A helical minibinder against the Funneliformis protein 2594_t:CDS:1

The binder covers a largely helical surface of 2594_t:CDS:1, a protein from Funneliformis. Hydrophobic side chains from the target's N-terminal helix and from helices further along the chain make up much of this patch, with polar loops and charged residues alongside. The target sequence may represent just one domain of the protein.

Target sequence: MDVIEFVVNNINNTTCEFKREVAKLLQAFIINGNLVFPIADPQAMYENLIYKNRQNPRVKTTNMRNTLRYFVSQIQTTNNEHAVSKATDMLMRVATTQEKLYYKNLSDVVNKNIKSHR

Starting binder, 63 residues: SEEAEREEMKSILRKLLKVFQILVAEDKQEIKENPGKAKQLKREVANHKAAIKAIEKKLKELS

The two are predicted to dock like this:
């Protein structure tokens, strides 16, 4: 049995539904993306942020963690906010410096848009 | 290339290793906080440790 298949089966056999949801998010990011999400679009994140905060006259800037959290939330059809946050925290703990820099750079693009439209 | 694929696999496995180490540590802490779930959580720890061993074996094979 392939080691990746063994690991995936181990994750899927986790008995707690919350832990299983967290593990599936981690599997998607680590195995499929190596913490770089190939279709990460900062413009789409910016537009989502503006829409969600359309009643707020001054949208706050974002950061590396919240940018990663946004993209973690996009790979799941059911929105368990606690599982998304937990998976994000675990990904931050295992990410390399280069992977963290990728998400920091994405957050800088989003923030540039936020600041330019104030 | 074969070398690029090998390095990508090692990178994936190193991250998964850290994930399972975190899961084991969290399960052990939960056993302390909730002794009534100890049997279930000890089984979970054993399963995650088996994944850790499989990952470590594969990393040695790839090195």
């Amino acid at each position: 049995m392939d080691v990746i298949e063994f690991v995936v089966n181990n994750i899927n056999n986790t008995t707690c539904e919350f832990k299983r949801e967290v593990a599936k998010l981690l599997q998607a990011f680590i195995i499929n993306g190596n913490l770089v999400f190939p279709i990460a679009d900062p413009q789409a994140m910016y537009e989502n942020l503006i829409y969600k905060n359309r009643q707020n006259p001054r949208v706050k800037t974002t950061n590396m963690r919240n940018t990663l959290r946004y993209f973690v939330s996009q790979i799941q059809t059911t929105n368990n906010e606690h599982a998304v946050s937990k998976a994000t925290d675990m990904l931050m703990r295992v990410a390399t410096t280069q992977e963290k820099l990728y998400y920091k750079n994405l957050s800088d693009v989003v923030n540039k848009n936020i600041k330019s439209h104030r | 290339s074969e070398e690029a694929e090998r390095e990508e696999m090692k990178s994936i496995l190193r991250k998964l290793l850290k994930v399972f180490q975190i899961l084991v540590a969290e399960d052990k802490q939960e056993i302390k906080e909730n002794p009534g779930k100890a049997k279930q959580l000890k089984r979970e720890v054993a399963n995650h440790k088996a994944a850790i061993k499989a990952i470590e074996k594969k990393l040695k094979e790839l090195s």

All structures and effects described here come from computation, and none has been measured in an experiment.

The binder presents two helices. In the first, Ile12, Leu16, Phe20 and Leu23 lie against hydrophobic target residues, among them Val7, Ile11, Ile30, Ile31 and Met90. On the same helix, Lys15 pairs with target Glu99, Glu26 with target Lys86, and Asp27 and Glu30 with target Lys19. The second helix runs along the target's N-terminal helix, from Thr15 in the adjoining loop past Asn10 to Val3. Each variant carries one replacement in the binder and is compared with the running best, initially the starting design.

Ile12→Met, in the first helix, is predicted to be tolerated. The isoleucine rests on target Ile31, while the longer methionine also reaches target Ile4 and Ile30. Binder Ala50 picks up target Phe6, but binder Met9 loses target Ile4, so the hydrophobic packing may be more redistributed than improved. The starting design remains the running best.

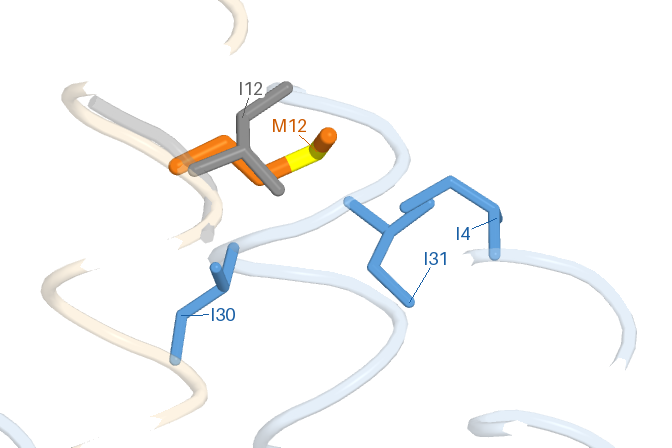
Ile12→Met beside target Ile4, Ile30 and Ile31, with the old side chain gray, the new one orange and target residues blue, as in all the close-ups. Only one of the repeated predictions is pictured each time, with dashes for its possible hydrogen bonds; the discussion ignores those that don't recur across predictions.

With Lys18→Met, also in the first helix, predicted binding is essentially unchanged. Both side chains lie against target Val94, and binder Ile12 adds a contact with target Asn34. The aliphatic stem of lysine probably already supplies what methionine offers here, and the replacement is not kept.

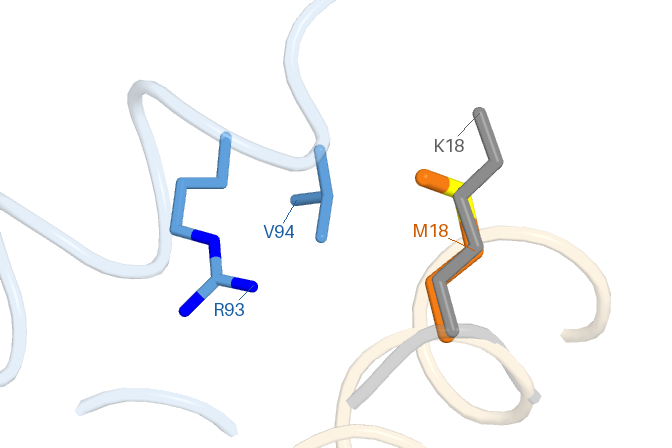
Lys18→Met near target Arg93 and Val94.

Glu44→Lys, in the second helix, is predicted to be severely damaging. The glutamate only grazes target Thr14 and Thr15, yet the lysine variant cannot be placed on the target with confidence. Target Lys19 is close by, so a plausible explanation is that the charge reversal turns an attraction into a repulsion. Glu44 stays.

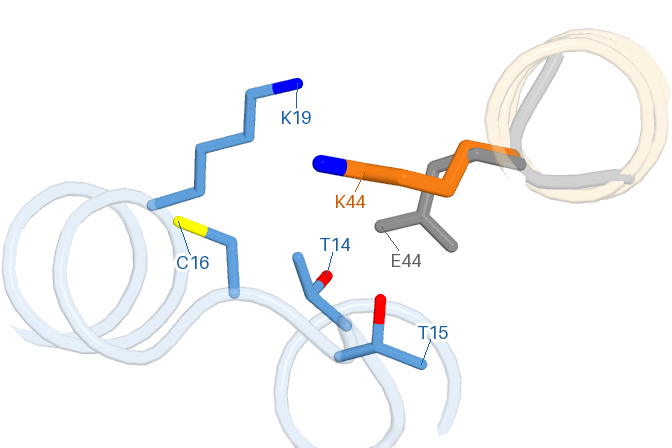
Glu44→Lys, laid onto the earlier design's pose, with target Thr14, Thr15, Cys16 and Lys19.

Glu8→Arg, early in the first helix, is predicted to boost binding. The glutamate has no consistent contact with the target, and the arginine merely brushes target Ile31. So slight a touch hardly explains the gain, which may instead reflect the removal of a negative charge at the rim. This variant becomes the running best.

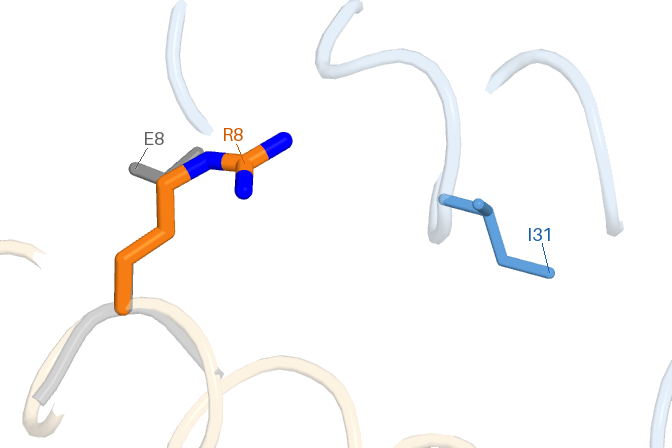
Glu8→Arg next to target Ile31.

The modelled interface deteriorates with Ile55→Met in the second helix. Either side chain sits on target Val7, but with methionine, binder Leu16 loses its own contact with that valine, although binder Val19 gains target Leu26. The compact, branched isoleucine may fit better where both binder helices converge on one target residue, and it is retained.

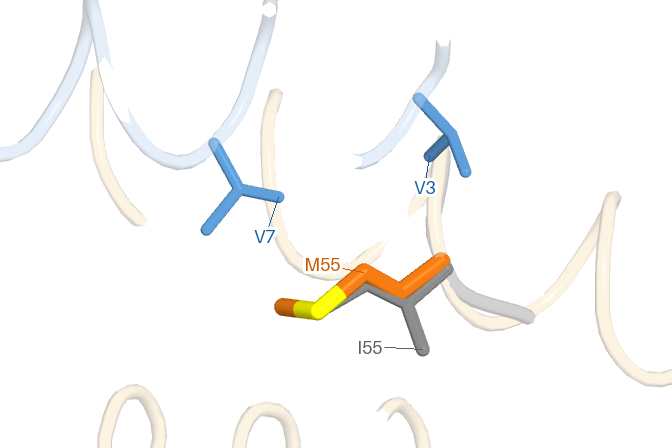
Ile55→Met with target Val3 and Val7.

Asp27→Tyr, toward the end of the first helix, is predicted to diminish binding. The aspartate forms a salt bridge with target Lys19, whereas the tyrosine just leans against it. Binder Glu44 also loses the salt bridge it makes to that lysine in the running best, and hydrogen-bonds to the backbone of target Thr15 instead. An aromatic ring seems a poor substitute for charge pairing here, so Asp27 stays.

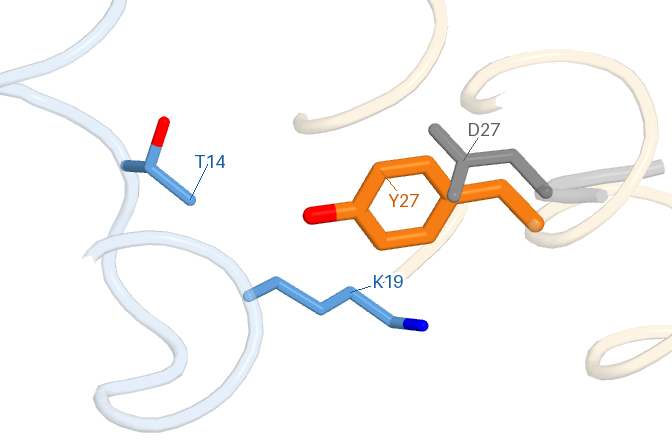
Asp27→Tyr beside target Thr14 and Lys19.

Gln40→Ile, in the second helix, is predicted to be harmful. Glutamine hydrogen-bonds to target Thr15, while isoleucine can offer only nonpolar contact. Binder Glu44 gains a hydrogen bond to the backbone of that threonine, but binder Leu16 loses target Val7. The target loop appears to prefer a polar partner, and the replacement is dropped.

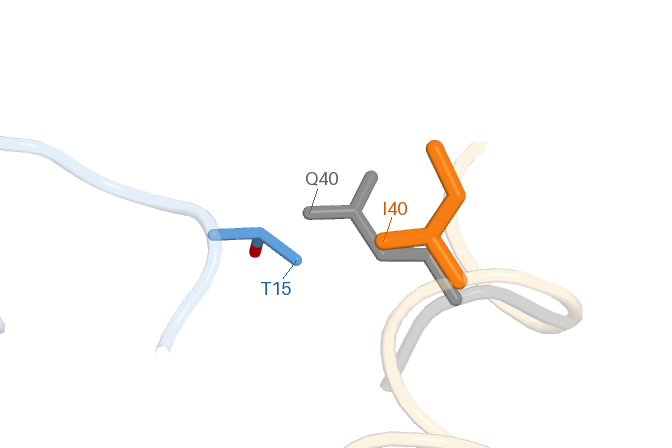
Gln40→Ile next to target Thr15.

Predicted binding is sharply reduced by Lys15→Arg in the first helix. Lysine nestles against target Ile30, Leu35 and Val94 while forming a salt bridge with target Glu99. Arginine keeps the bridge and the Ile30 contact but loses the other hydrophobic partners, and binder Leu16 comes away from target Val7. Positive charge alone is apparently not enough, perhaps because the broad guanidinium group fits poorly where a slender lysine lies comfortably.

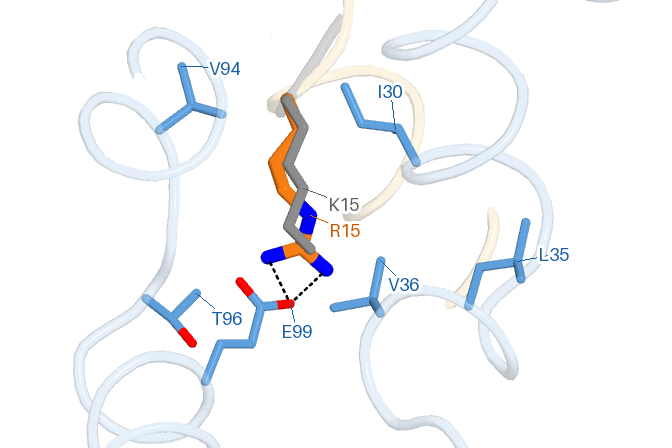
Lys15→Arg among target Ile30, Leu35, Val36, Val94, Thr96 and Glu99.

Lys15→Glu is predicted to be highly damaging. No reliable binding arrangement emerges, so there are no new contacts to inspect. A shorter, acidic side chain would give up the salt bridge and face the like charge of target Glu99. Taken with the arginine result, this suggests that the site needs both the shape and the charge of lysine, which is kept.

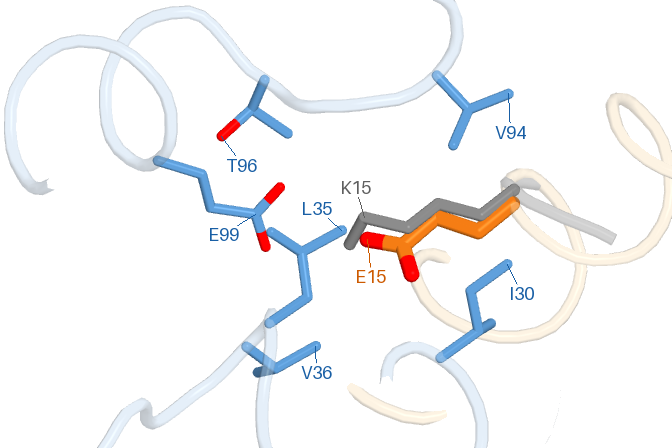
Lys15→Glu, superimposed on the earlier design's pose, with target Ile30, Leu35, Val36, Val94, Thr96 and Glu99.

With Ala51→Glu, in the second helix, the modelled interface deteriorates greatly. The alanine sits against target Asn10, and the glutamate extends to target Phe6 as well. However, binder Asn47 and His48 both lose their hydrogen bonds to Asn10, and binder Leu16 loses target Val7. A larger, charged side chain probably disrupts the close approach of the helices, so the alanine stays.

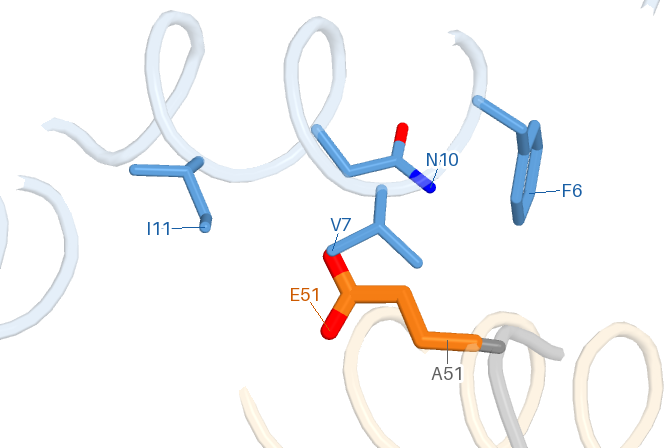
Ala51→Glu facing target Phe6, Val7, Asn10 and Ile11.

Leu23→Val, in the first helix, is predicted to be harmless. Leucine bridges target Ile11 and Met90, whereas the shorter valine only skims Met90, and binder Glu44 settles against target Thr14. The lost packing costs little, suggesting some latitude in size here, but the running best keeps its leucine.

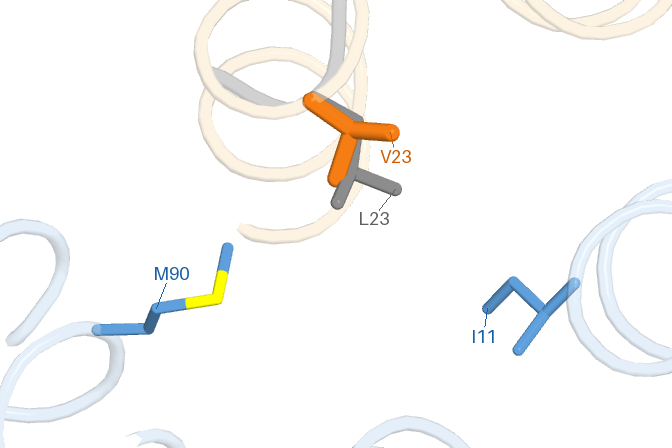
Leu23→Val with target Ile11 and Met90.

Glu26→Gln, further along that helix, is predicted to diminish binding greatly. The salt bridge to target Lys86 disappears, leaving the glutamine in only marginal contact with target Lys86 and Arg93. The two side chains are nearly the same size, so the negative charge is very likely what matters beside these basic residues. Glu26 is retained.

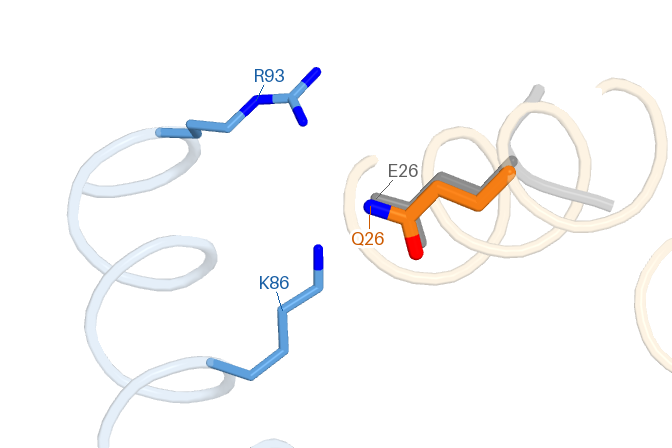
Glu26→Gln near target Lys86 and Arg93.

Predicted binding is reduced with His48→Gly in the second helix. Glycine cannot replace the histidine's hydrogen bond to target Asn10 and makes no lasting contact of its own. Binder Ala51 also loses target Asn10, and binder Leu16 loses target Val7. Since glycine tends to destabilize helices, the cost may come from a looser backbone as well as the missing side chain. The histidine stays.

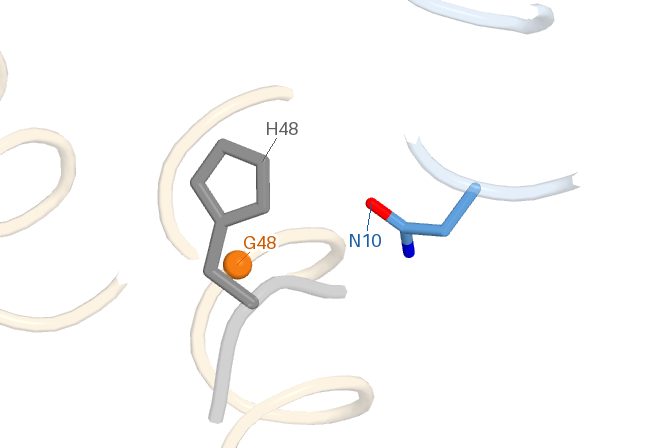
His48→Gly next to target Asn10.

Phe20→Ser, in the middle of the first helix, is predicted to be advantageous. The phenylalanine lies across target Val7, Asn10 and Ile11, while the serine scarcely reaches Val7 and Ile11. Around it the contacts rearrange: binder Ile12 now meets target Ile4, binder Glu44 meets target Thr14, and binder Asn47 packs against target Asn10, although binder His48 and Ala51 lose their hold on that asparagine. Removing the bulky ring may let the helices seat better overall. This variant, which also carries Arg8, becomes the running best.

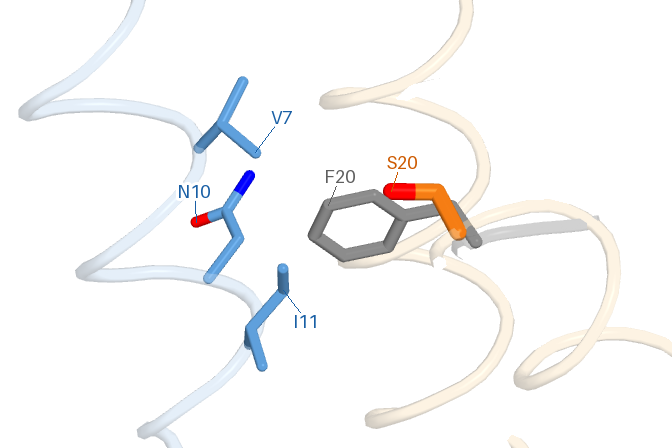
Phe20→Ser facing target Val7, Asn10 and Ile11.

Asn47→Met, in the second helix, is predicted to be tolerated. The backbone hydrogen bond and the packing with target Asn10 both persist, and methionine additionally reaches target Asn13. A bond involving the backbone can survive a change of side chain, which may explain the indifference. The replacement is not carried forward.

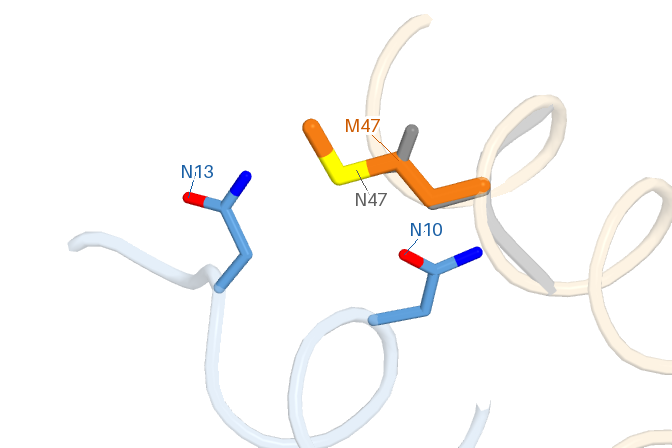
Asn47→Met beside target Asn10 and Asn13.

Arg8→Tyr leaves predicted binding about the same. The arginine's glancing touch on target Ile31 gives way to a tyrosine resting on target Asn34, while binder Ile12 loses target Ile4. That a neutral ring does about as well as arginine suggests the earlier gain owed more to losing glutamate than to adding a positive charge. Arg8 remains in the running best.

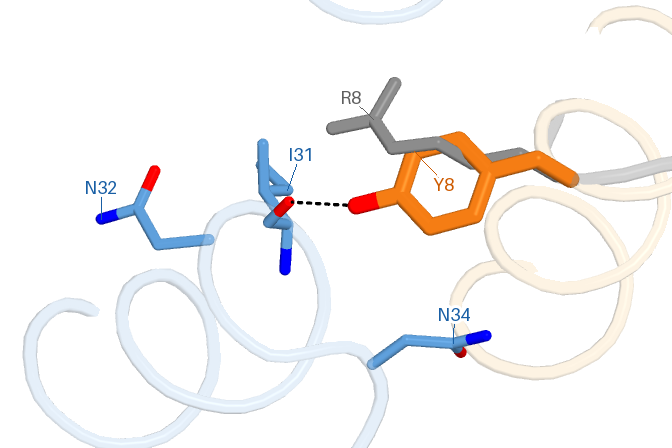
Arg8→Tyr near target Ile31, Asn32 and Asn34.

Ile12→Trp is predicted to be harmful. Isoleucine here contacts target Ile4, tryptophan touches both Ile4 and Ile31, and binder Leu13 also gains target Ile4. The added contacts do not account for the decline. Since flexible methionine is tolerated in the starting design, the rigid indole may simply be too bulky, and Ile12 is kept.

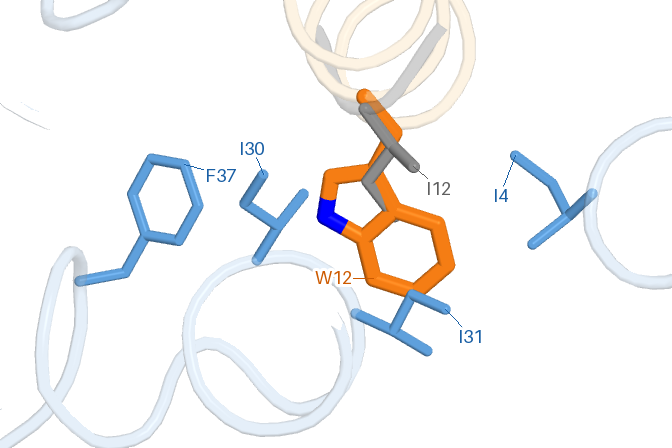
Ile12→Trp among target Ile4, Ile30, Ile31 and Phe37.

With Met9→Ile, in the first helix, predicted binding is effectively unchanged. Methionine reaches target Ile4, whereas isoleucine has no stable contact with the target. That peripheral interaction seems to contribute little, and the running best stays as it is.

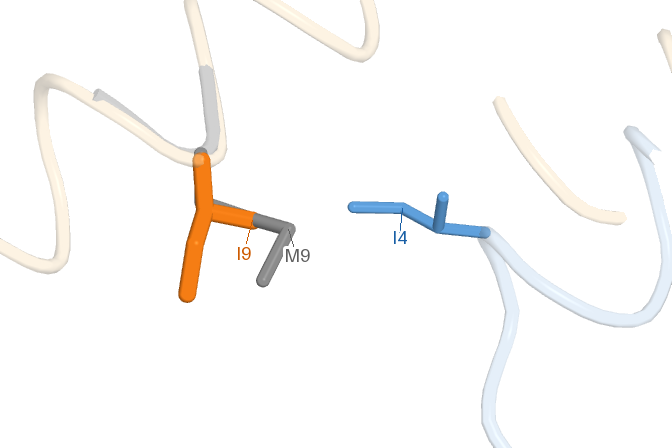
Met9→Ile next to target Ile4.

The best design overall is Glu8→Arg/Phe20→Ser. Its modelled interface is confident, and its predicted binding is greatly improved over the start.

Final binder: SEEAERERMKSILRKLLKVSQILVAEDKQEIKENPGKAKQLKREVANHKAAIKAIEKKLKELS

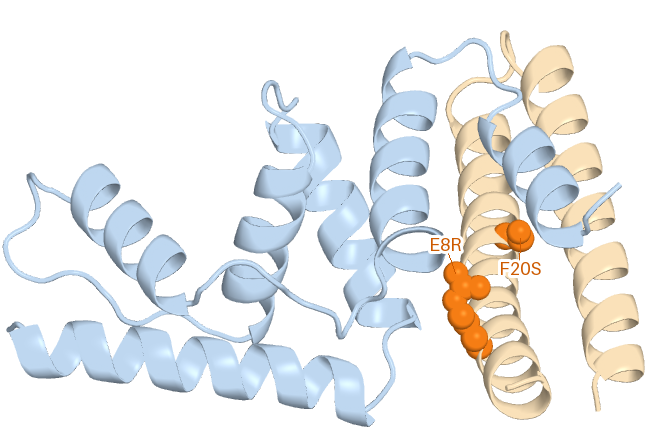
The whole final complex, with the target pale blue, the binder pale orange and the side chains that differ from the start as orange spheres.

For this target, the predictions favor well-placed charges around a hydrophobic surface that is not overfilled. The binder needs lysine at position 15, lying along target Ile30, Leu35 and Val94 and pairing with target Glu99, and glutamate at 26 for target Lys86. Acidic side chains at binder positions 27 and 44 suit target Lys19, which also pairs with binder Glu30, and a hydrogen-bonding glutamine at 40 suits target Thr15.

In the final model, binder Leu16 and Ile22 supply hydrophobic packing, though neither is varied here. The predictions favor a medium-sized nonpolar residue at binder position 12, isoleucine at 55, and small side chains at 20 and 51, opposite the target's N-terminal helix. Histidine is preferred to glycine at 48, at least while Phe20 is present. Binder positions 9, 18, 23 and 47 each accept the alternative tried, and position 8 appears to do better without an acid. The changes to avoid are arginine or glutamate at 15, loss or reversal of the negative charges facing the target's lysines, and bulky or charged side chains that seem to add contacts at the expense of fit, such as tryptophan at 12 or glutamate at 51.